# A helical minibinder against an Aha1-like domain

The target is an Activator of Hsp90 ATPase homologue 1/2-like C-terminal domain-containing protein from Actinomycetes.

Target sequence: MIPMTTPEPVRHSITVPADIDRAFATFVDGIDRWWPGQNSITRAPQARVAIEPHVGGRWYEESVDGEQCDWGKVLTWDPPHRLVLAWQLQTAIPGITGGVLCHGFWQFEPRLRTEVELRFTVLGPHCTKVDLEHRHLDRFVYPEPARFYLDNDGGWPGLLDRYAAAVTL

Starting binder: MTKKELRKERKKTFKILQRASRKHSEAVDSDDDGDEKERKVKKYERKQERALQRFLSLHEQLRQ

The 64-residue binder lays two helices against the target. Helix 1 runs from R10, K11 and F14, beside the target's helical F148, to S25 and D29, which meet target loops at H103 and R43. Helix 2 places Q48 on the target's P94, L52 on its Y142, and F55, L56 and H59 around its E144.

All structures and binding changes here are computed, with nothing measured in the lab. Each step modifies the template, the best design so far, and swaps carry forward only where stated.

## Around the target's Y142 and F148

Once E49K+L52K is made, the predicted interaction is badly undermined. In the template, binder E49 grazes the target's P94 and L52 rests on its Y142. The variant has no reliable pose. A charged lysine may be a poor substitute for leucine against an aromatic ring, though the charge reversal at 49 could also matter.

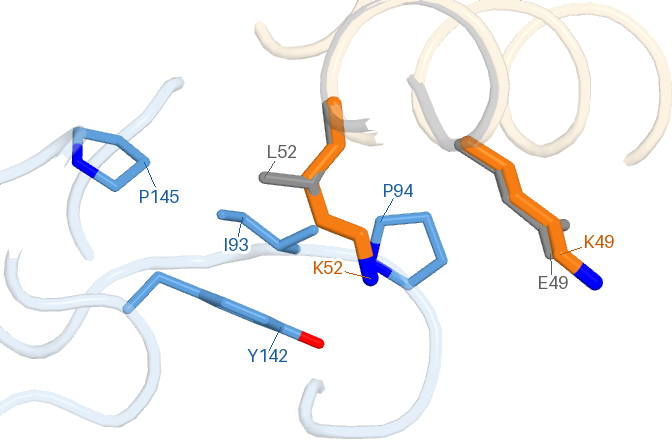
E49K+L52K laid onto the template's pose near target I93, P94, Y142 and P145, with old side chains gray, new ones orange and target residues blue. Dashes in these pictures mark polar contacts in a single prediction; the text goes by what most predictions agree on, which may be fewer bonds.

The effect of K11R+F55V on predicted binding is strongly negative. Binder K11 lies on the target's F148 and forms a salt bridge with its D153, while F55 covers target E144, P145 and F148. The variant cannot be placed with confidence. Arginine keeps the charge, so the much smaller valine is the likelier culprit.

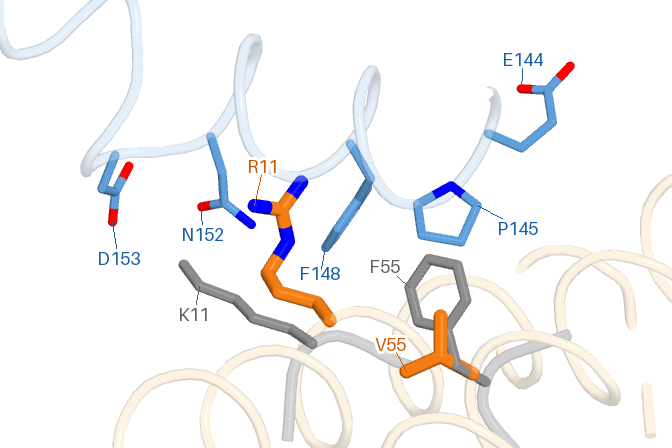
K11R+F55V beside target E144, P145, F148 and D153.

Note: R10A+L52M is expected to weaken the complex greatly, and no dependable pose emerges. Alanine lacks the long chain that R10 lays against the target's F148. Methionine stays greasy but trades leucine's branched shape for flexibility, which may fit the target's Y142 less well.

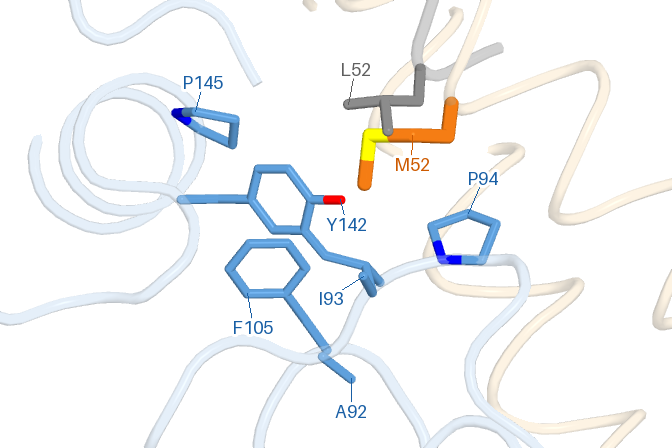
L52M near target I93, P94, Y142 and P145.

## The target's H103 loop and its neighbors

Swap in S25E+L56Q and the design ends up a far weaker predicted binder. Like serine, E25 touches the target's H103 and hydrogen-bonds to its G104 backbone. Q56 gives up leucine's contact with target E144 and only brushes Y142. That modest change hardly explains so large a drop.

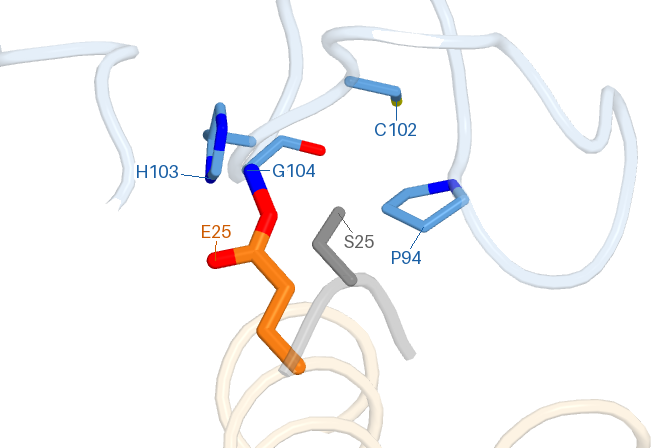
S25E beside target C102, H103 and G104.

It seems from the prediction that the R10S+S25K variant binds much less strongly than the template. S10 scarcely reaches the target's F148. K25 keeps target H103, adds I41, and moves its hydrogen bond from the G104 backbone to that of T42. The whole pose shifts: binder K11 loses its salt bridge to target D153, and L56 slides from target E144 to P145. New local contacts can come at the expense of distant ones.

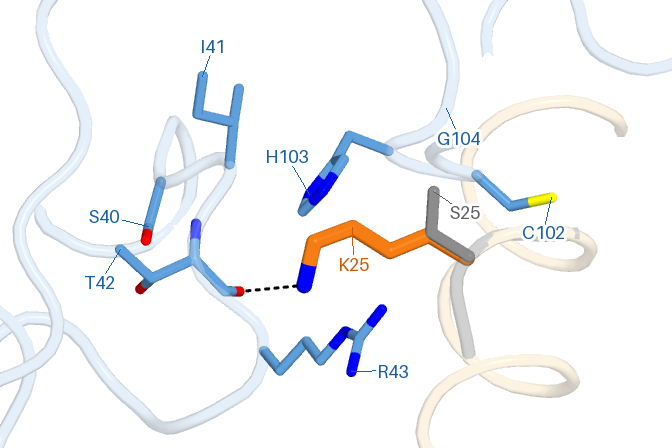
S25K near target I41, T42, H103 and G104, with the old binder laid onto the new pose.

## The aromatic patch at F105, P145, F148 and Y149

Once F14W+Q48L is made, the modelled interaction is severely undermined and the pose becomes uncertain. Binder F14 nestles among the target's F105, P145, F148 and Y149, where tryptophan may be too bulky. Q48L also removes a polar group beside the target's P94.

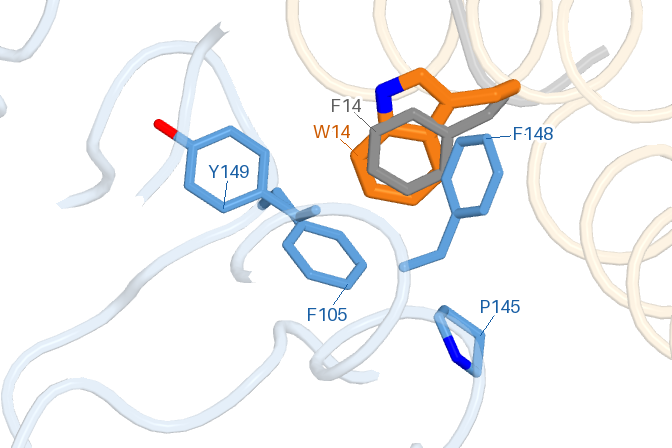
F14W among target F105, P145, F148 and Y149.

The computed effect of S21A+F55L on binding is sharply negative, leaving no trustworthy pose. Position 21, against the target's G104, loses its hydroxyl. Position 55 stays hydrophobic but loses the flat ring that spans target P145 and F148, so greasiness alone may not be enough there.

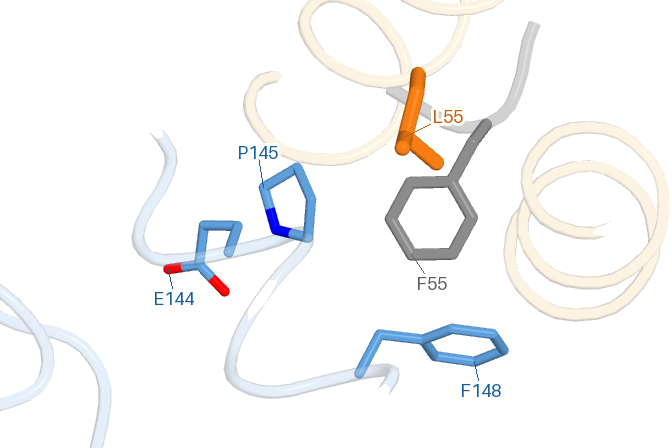
F55L beside target E144, P145 and F148.

Note: F14Y+K15D is expected to weaken the complex considerably. Y14 holds the target's P145, F148 and Y149 but loses F105. Binder K15 lightly touches target D153, whereas D15 makes no lasting contact. Binder Q48 gains target I93. Both an extra hydroxyl in a nonpolar patch and an acid near another acid are plausible costs.

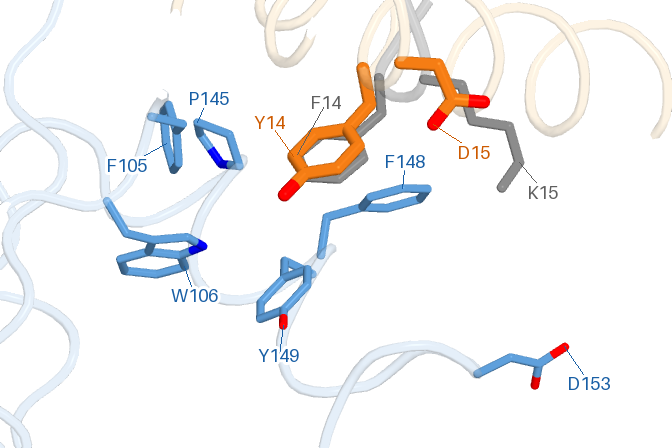
F14Y+K15D near target F105, F148, Y149 and D153.

## Along H103, G104 and E144

Swap in R22Y+H59R and the design ends up a weaker binder in the prediction. Binder R22 only skims the target's H103 and G104, while Y22 settles against H103. R59 keeps histidine's contact with target E144 and adds a salt bridge, but binder L56 loses its hold on that glutamate. The local gains look attractive, and the contacts do not fully explain the decline.

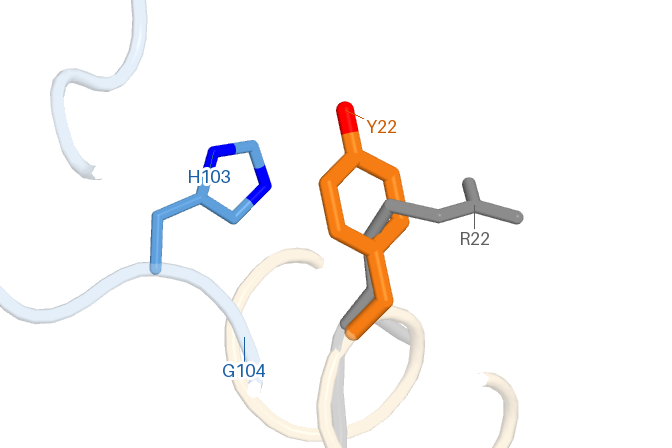
R22Y beside target H103 and G104.

It seems that the S21T+E26D variant binds more strongly than the template, at least as modelled. Where S21 touches the target's G104, T21 rests on its A92. Binder E26 has no stable partner, but the shorter D26 hydrogen-bonds to target H103, and S25 gains a bond to the target's C102 backbone. An added methyl and a shorter acid may fit these loops more snugly, though their shares cannot be separated. This becomes the template.

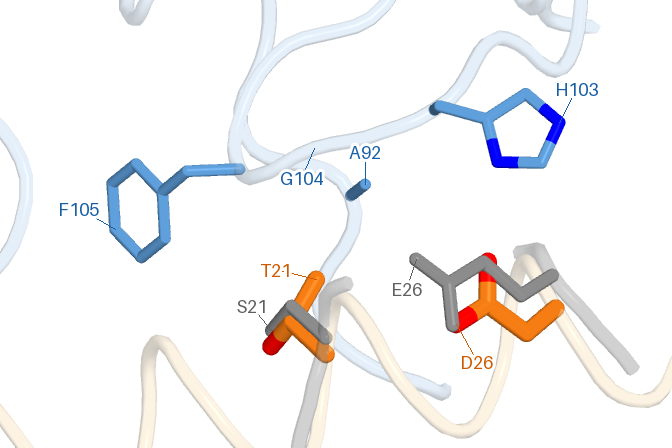
S21T+E26D near target A92, H103, G104 and F105.

## The nonpolar face from I93 to F148

Once F14T+F55W is made, the predicted interaction is heavily undermined, with no convincing pose. Both binder phenylalanines normally share the target's P145 and F148. Threonine probably leaves a gap at 14, and tryptophan may crowd 55.

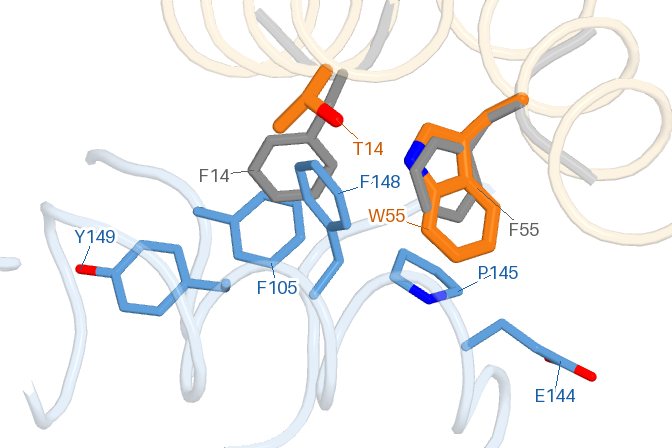
F14T+F55W laid onto the template's pose near target F105, P145, F148 and Y149.

The effect of F14L+S25R on expected binding is again strongly negative, and the pose is unresolved. Leucine offers the target's aromatic patch no ring. Arginine puts a long, charged chain where serine bonds to the target's C102 backbone. Either could disturb the fit.

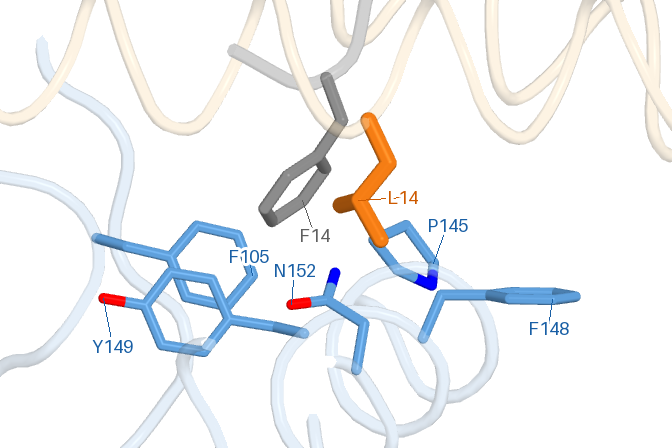
F14L among target F105, P145, F148 and Y149.

Note: L17M+L52T is expected to weaken the complex drastically. In the template, binder L17 lies against the target's I93 and F105, and L52 against its I93 and Y142. The variant finds no reliable placement, suggesting that this nonpolar surface favors leucine's shape at one or both positions.

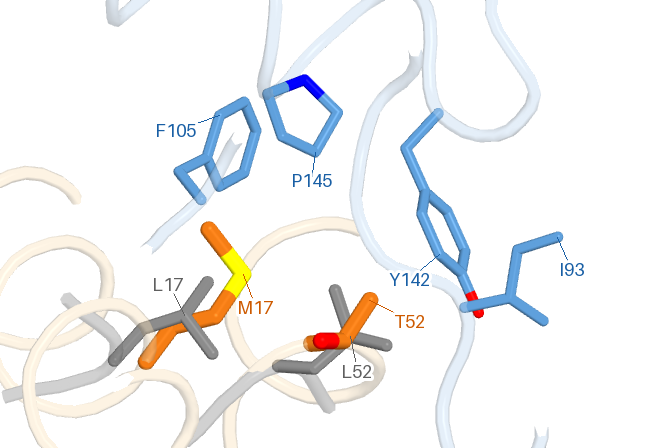
L17M+L52T near target I93, F105 and Y142.

Swap in R10E+F14V and the design ends up a much weaker predicted binder, without a credible pose. Glutamate shortens the side chain on the target's F148 and reverses its charge. Valine is probably too small to span the patch that F14 covers.

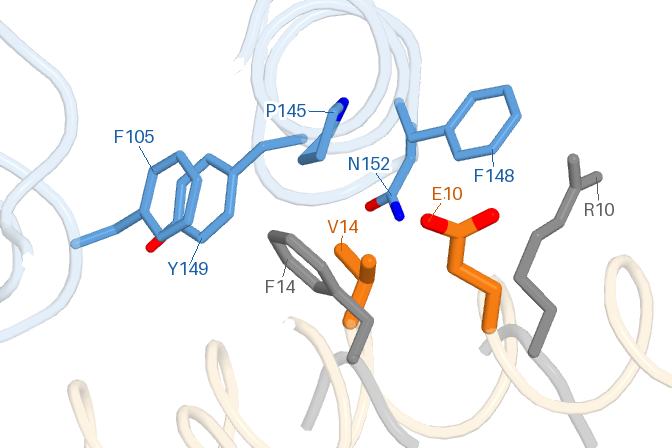
R10E+F14V near target F105, P145, F148 and Y149.

It seems that the E49L+F55L variant binds far less strongly than the template in the model, which cannot settle on a pose. Binder E49 makes only glancing contact with the target's P94. F55L has now appeared with two different partners and the same result, pointing toward the lost ring without proving it responsible.

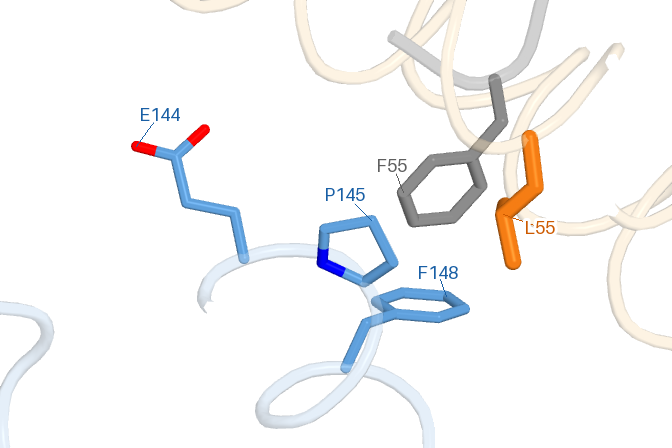
F55L against target E144, P145 and F148.

## Helix 1 from F105 to R43

Once Q18E+D29Y is made, the predicted interaction is strengthened. E18 stays on the target's F105, as glutamine does. Y29 gives up aspartate's salt bridge with target R43 but still lies against it, hydrogen-bonding to it through the binder backbone. It also reaches target C102 and H103 and bonds to the C102 backbone.

Nearby, binder T21 gains target F105, R22 settles on target G104, and S25 switches its bond from the target's C102 backbone to G104. Tyrosine's broad ring and polar tip plausibly link the two loops, although Q18E may contribute. Both swaps are kept.

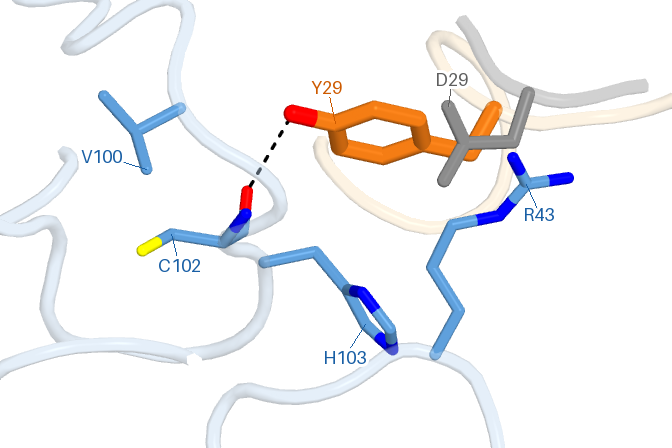
D29Y near target R43, V100, C102 and H103.

## What this target wants

The best design overall carries Q18E+S21T+E26D+D29Y and is predicted to bind better than the start, with a confidently modelled interface.

Final binder: MTKKELRKERKKTFKILERATRKHSDAVYSDDDGDEKERKVKKYERKQERALQRFLSLHEQLRQ

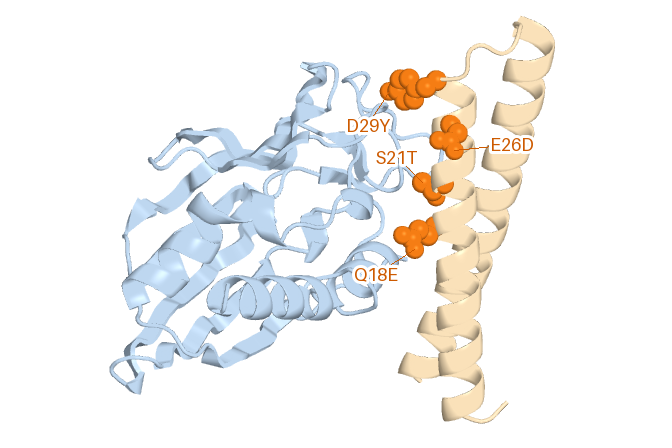
The final complex, with the target pale blue, the binder pale orange and side chains that differ from the start as orange spheres.

The predictions favor phenylalanine at binder positions 14 and 55, over the target's P145 and F148, and leucine at 17 and 52, beside its I93. Around this core, binder R10 rests on target F148, K11 and K15 pair with target D153, and L56 and H59 lie on target E144.

Along the target's loops, they favor compact polar residues, namely binder T21, S25 and D26, with Y29 reaching between target R43 and C102. D26's hydrogen bond is not evident in the final model, so its role is less certain.

Swaps always came in pairs, so each preference is an inference. Still, the predictions argue against resizing or adding polarity to the core residues, replacing R10, putting longer charged chains at 25, or assuming that an extra salt bridge means a better binder.